Side-chain preferences of a nanobody designed against CheY

The target is the chemotaxis protein CheY from Burkholderiaceae: MRKKLLLADDDANATAAVAVFFESHNFEVRTATDGITALRWFSTWQPDAAMLDIDMPRANGYEVARHVRRTESLGKRTLLVAITGEMPPHEVAAKCYQAGFDLHVAKPADVKALAEFVIQGITR

The starting binder is a 120-residue nanobody: EVQLLESGGGEVQPGGSLRLSCAASGFTFSDYAMSWYRQAPGKQREWVSVISKDGDPSYAESVKGRFTISRDNAKNTLYLQMSSLRAEDTAVYYCARFLDYGGIYRIDSWGQGTLVTVKP

The site spans a target helix carrying H90, A93, A94 and Y97, a strand from L103 to A106, and a second helix carrying A113 and F117. The binder's CDR3 pairs with the strand through backbone hydrogen bonds and touches both helices, while framework residues Y37, W47 and W110 rest on the first. Numbering is sequential along each chain and follows no antibody scheme. All structures, and all judgments of whether a mutation helps, harms or preserves binding, are computed rather than measured.

1. The mutation F98->W enlarges a CDR3 ring that lies against target A93 and A94. The mutant shows unchanged predicted binding, so the starting design remains the running best. Tryptophan touches the same alanines, suggesting that its extra bulk fits but adds little.

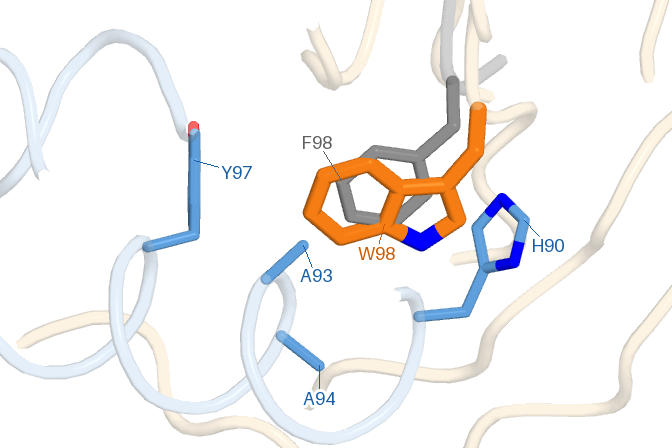
F98->W is shown with target H90, A93, A94 and Y97, the old side chain in gray, the new one in orange and target residues in blue. Dashes in these pictures mark polar contacts in a single prediction; only those that persist from model to model count as bonds in the text.

2. I104->Q places an amide in CDR3 where isoleucine meets target V105, A113, L114 and F117. For this mutant, binding is predicted to deteriorate, and isoleucine stays. Glutamine cannot be placed reliably, but a polar group is probably ill suited to so hydrophobic a patch.

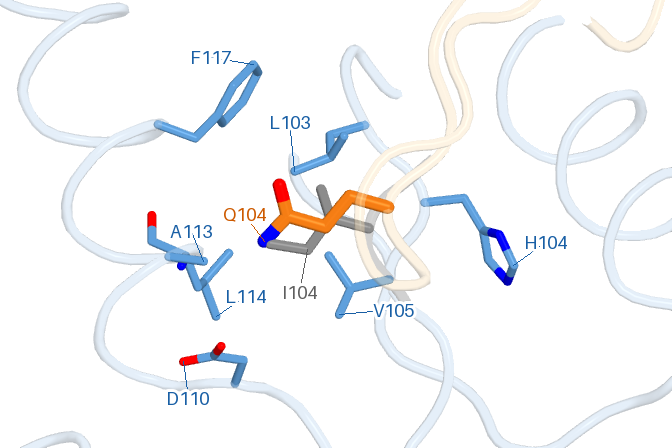
I104->Q is shown with target V105, A113, L114 and F117.

3. R106->W exchanges a CDR3 arginine, in contact with target L103, for a large aromatic. Modelled binding remains comparable, and the mutation is not kept. Tryptophan reaches target F117 as well as L103, apparently without net benefit.

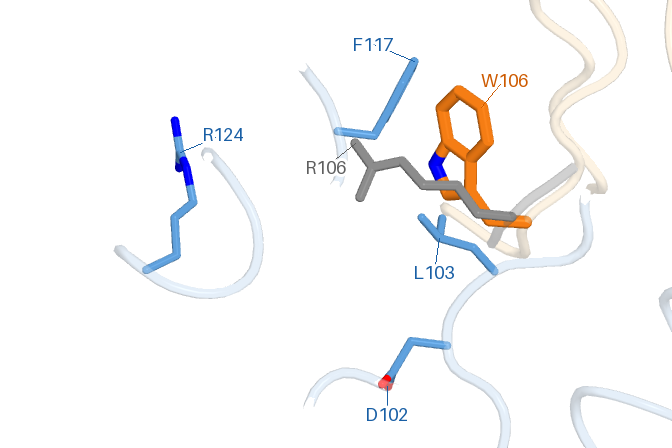
R106->W appears beside target D102, L103, F117 and R124.

4. Y101->W widens the CDR3 ring that leans on target F117. The mutant shows similar computed binding, leaving the running best as it is. The indole's position is uncertain, so contacts offer no explanation.

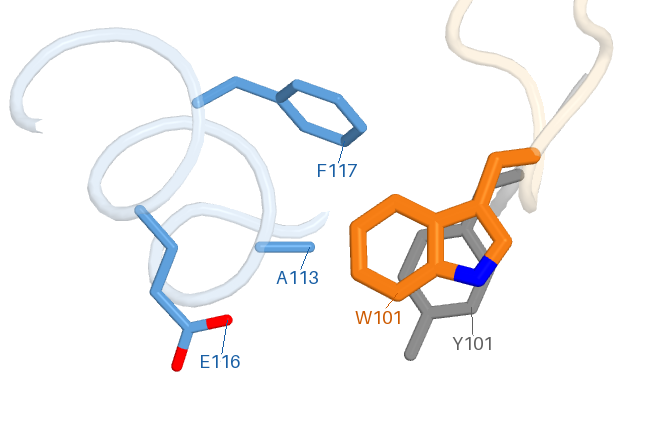
Y101->W is drawn with target A113, E116 and F117.

5. Y105->D replaces a CDR3 tyrosine that touches target P89, H90, A93 and H104 and pairs with the H104 backbone. Binding is expected to weaken, and tyrosine is retained. Aspartate has no well-defined placement; it plausibly gives up the ring's packing while bringing a charge that is costly to bury.

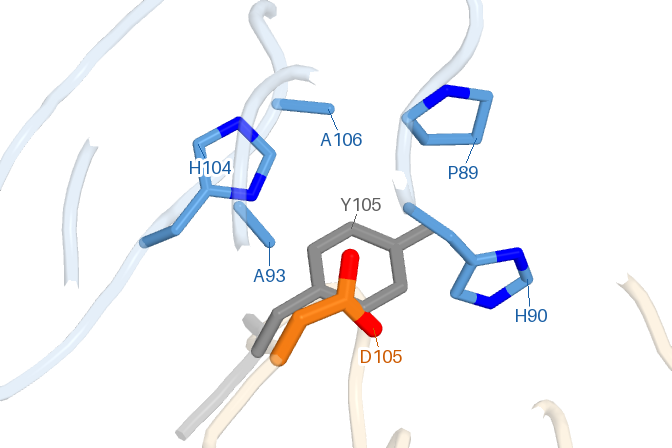
Y105->D is shown with target P89, H90, A93 and H104.

6. F98->R puts a positive charge where the binder's phenylalanine covers target A93 and A94. Predicted binding deteriorates, and the mutant is set aside. Arginine's conformation is unresolved, though the alanine methyl groups presumably offer nothing to compensate its charge.

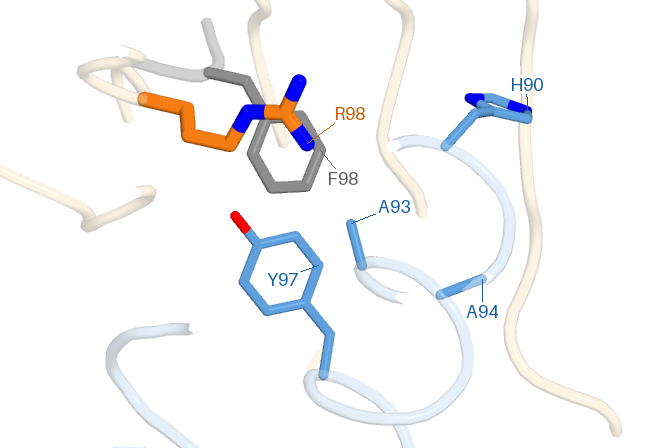
F98->R appears beside target H90, A93, A94 and Y97.

7. I107->R substitutes arginine for the CDR3 isoleucine resting on target Y97. The mutant shows poorer predicted binding and is not carried forward. No dependable contacts emerge for arginine, which may be too polar for a surface shared with binder Y37 and W110.

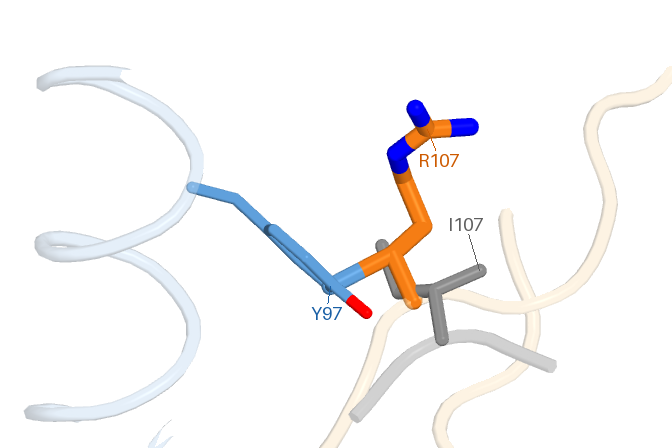
I107->R is drawn with target Y97.

8. R106->M removes the charge from the binder side chain beside target L103 while keeping it long and flexible. Binding is predicted to persist unchanged, so arginine stays. Like tryptophan, methionine touches target L103 and F117, and the two results suggest a permissive position.

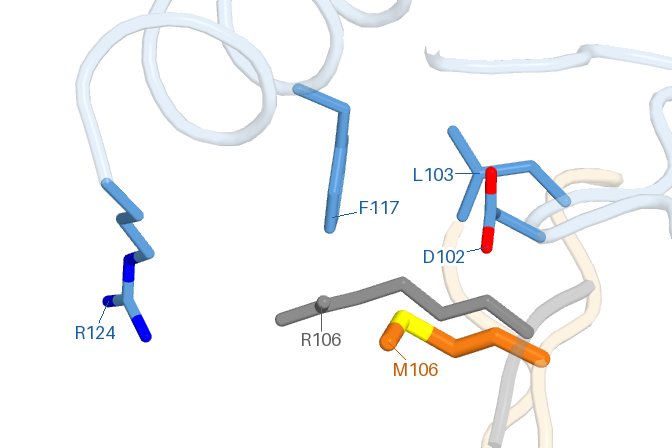
R106->M is shown with target D102, L103, F117 and R124.

9. Y101->F takes the hydroxyl off the binder ring that meets target F117. Computed binding remains comparable, and the starting design is still the running best. Phenylalanine makes no persistent contact with the target, implying that this side chain contributes little.

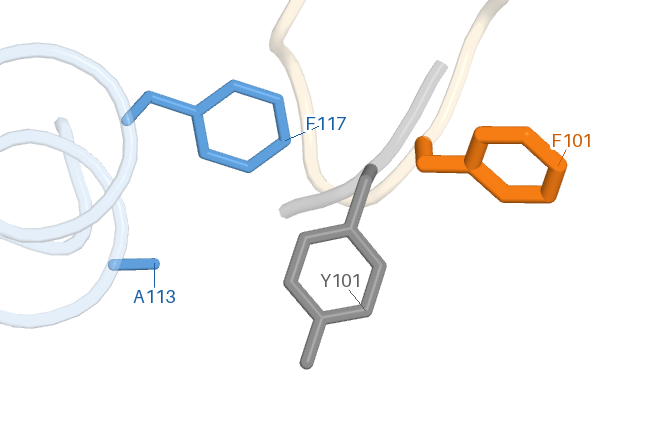
Y101->F appears beside target A113 and F117.

10. I107->Y introduces a phenol where the binder's isoleucine touches target Y97. The mutant shows better predicted binding and becomes the running best. Tyrosine lies against target A93 and A94 and hydrogen-bonds to the H90 backbone, so fuller coverage of the helix is a likely cause. Elsewhere, binder R45, S52 and F98 gain contact with target Y97, H90 and P89, respectively. Binder W47 leaves target K95, binder F98 leaves target A94, and binder S58 loses its hydrogen bond to target E91.

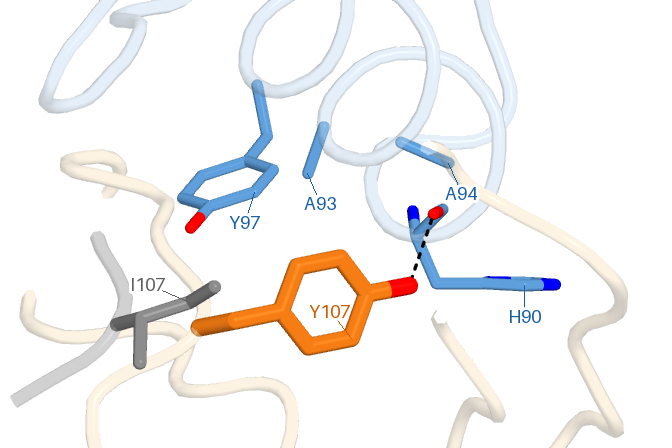
I107->Y is drawn with target H90, A93, A94 and Y97.

11. Y105->H alters the binder's strand-pairing tyrosine, now set against target P89 and H104. Binding is predicted to deteriorate sharply, and the mutation is dropped. Histidine cannot be positioned with confidence; its smaller, more polar ring probably fails to reproduce tyrosine's packing.

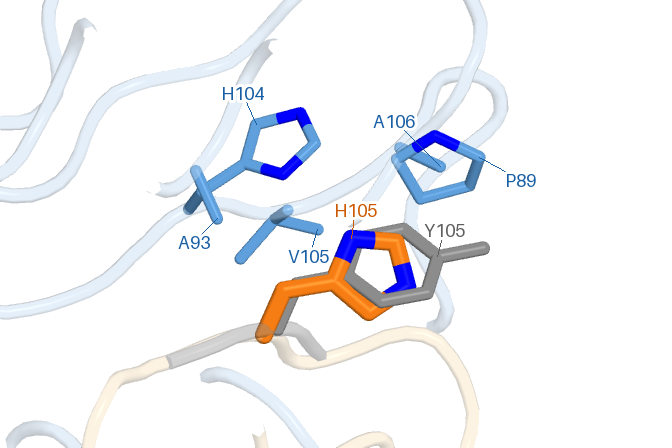
Y105->H is shown with target P89, A93, H104, V105 and A106.

12. V50->T swaps a methyl group for a hydroxyl on a CDR2 residue touching target H90. Modelled binding improves, and the running best is now V50->T/I107->Y. Threonine keeps the contact and may suit the polar imidazole better, although the effect could be indirect. Binder F98 gains target H104, binder I104 loses target V105, and binder Y107 reaches target Y97 while giving up its hydrogen bond to H90.

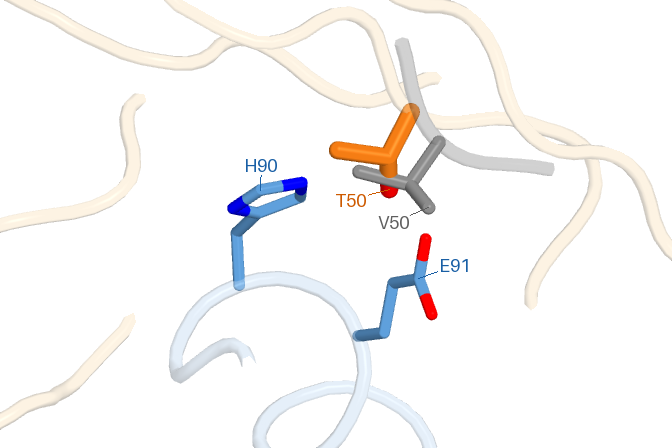
V50->T appears beside target H90 and E91.

13. Y107->M puts a flexible thioether in place of the binder ring spanning target A93 and Y97. The mutant shows poorer computed binding, so tyrosine stays. Methionine touches the same residues, but binder Y37 shifts from target Y97 to A94, binder A33 leaves target H90, and binder W47 loses its backbone hydrogen bond to target Q98. New contacts from binder Q44 to target Q98 and binder W47 to target H90 apparently do not compensate. The ring may help keep the framework seated.

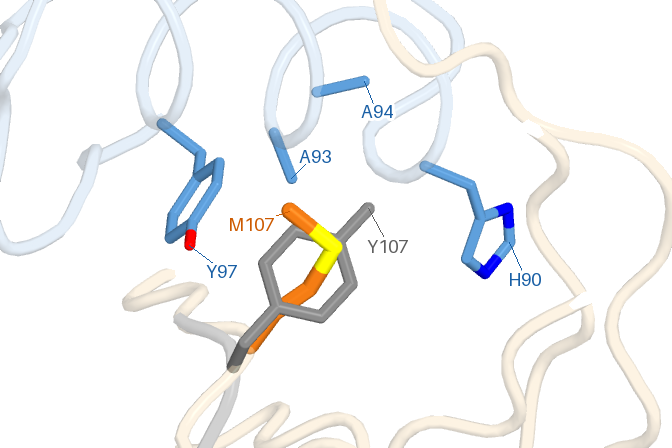
Y107->M is drawn with target H90, A93, A94 and Y97.

14. Y105->H is tested in the V50->T/I107->Y background, where the tyrosine touches target P89, H104 and A106 and retains its backbone pairing. Binding is expected to deteriorate greatly, and the running best stands. Histidine again lacks a reliable placement, and the repeated result suggests a need for tyrosine's larger, less polar ring.

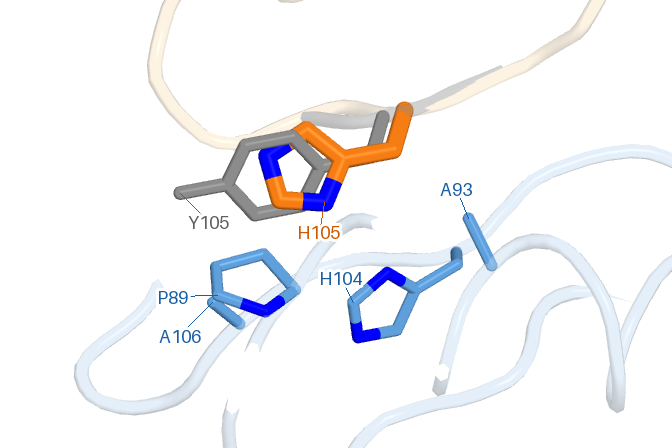
Y105->H is shown with target P89, A93, H104 and A106.

15. F98->L substitutes a branched aliphatic side chain for the binder ring now contacting target P89, H90, A93 and H104. Predicted binding improves, and the mutation joins the running best. Leucine touches only target H90 and A93, and binder A33 loses target H90, so contacts alone do not explain the gain. Leucine may fit more easily alongside binder Y107, which also rests on target A93.

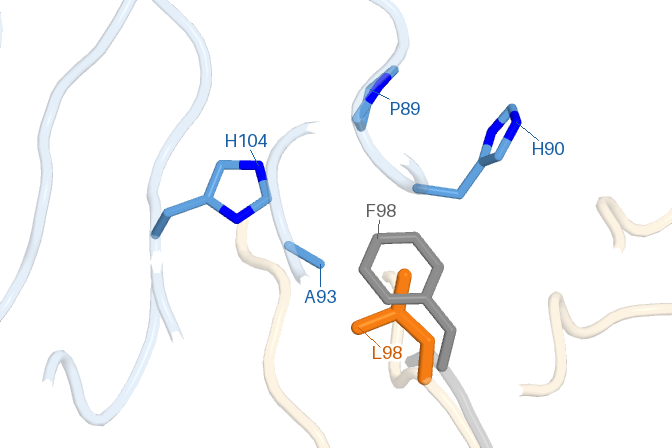
F98->L appears beside target P89, H90, A93 and H104.

16. L98->M exchanges that leucine, lying against target H90 and A93, for an unbranched residue of similar size. The mutant shows far poorer predicted binding and is rejected. Methionine keeps target H90 but loses A93. Binder W47 and S52 lose packing with target Q98 and H90, respectively, although binder I104 gains target L114. Shape therefore seems to matter here as well as hydrophobicity.

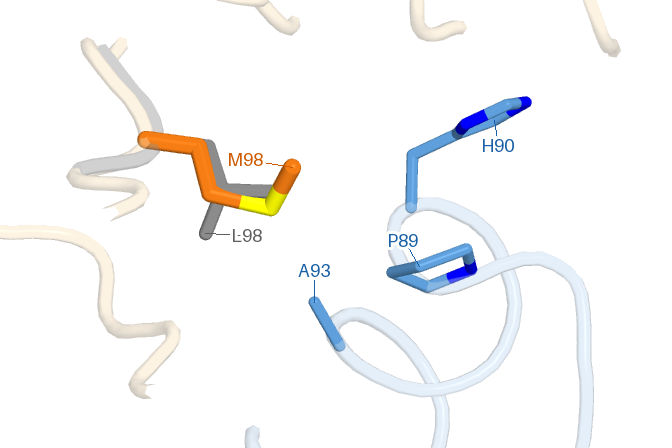
L98->M is drawn with target P89, H90 and A93.

The best design overall, V50->T/F98->L/I107->Y, is predicted to bind far better than the start and has a confidently modelled interface: EVQLLESGGGEVQPGGSLRLSCAASGFTFSDYAMSWYRQAPGKQREWVSTISKDGDPSYAESVKGRFTISRDNAKNTLYLQMSSLRAEDTAVYYCARLLDYGGIYRYDSWGQGTLVTVKP

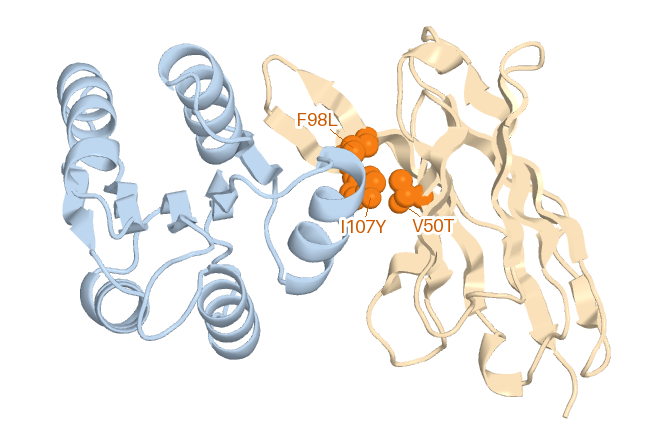
The final complex is shown with the target in pale blue, the binder in pale orange and the side chains that differ from the start as orange spheres.

Against this target, the predictions favor a CDR3 that pairs with the strand, through the backbones of binder G103 and Y105, and covers the neighboring helices with uncharged side chains. Binder position 104 is best kept hydrophobic for target A113 and F117. Tyrosine is preferred at 105, against target P89 and H104, and at 107, across target A93 and Y97. With Y107 present, threonine at 50 and leucine at 98 are favored around target H90, while binder Y37, W47 and W110 cover target A94, Y97 and Q98.

Binder positions 101 and 106 accept the replacements tested without predicted gain. The choices to avoid, according to the predictions, are arginine at 98 or 107, glutamine at 104, a smaller polar or charged residue at 105, and flexible methionine in place of the branched L98 or the aromatic Y107.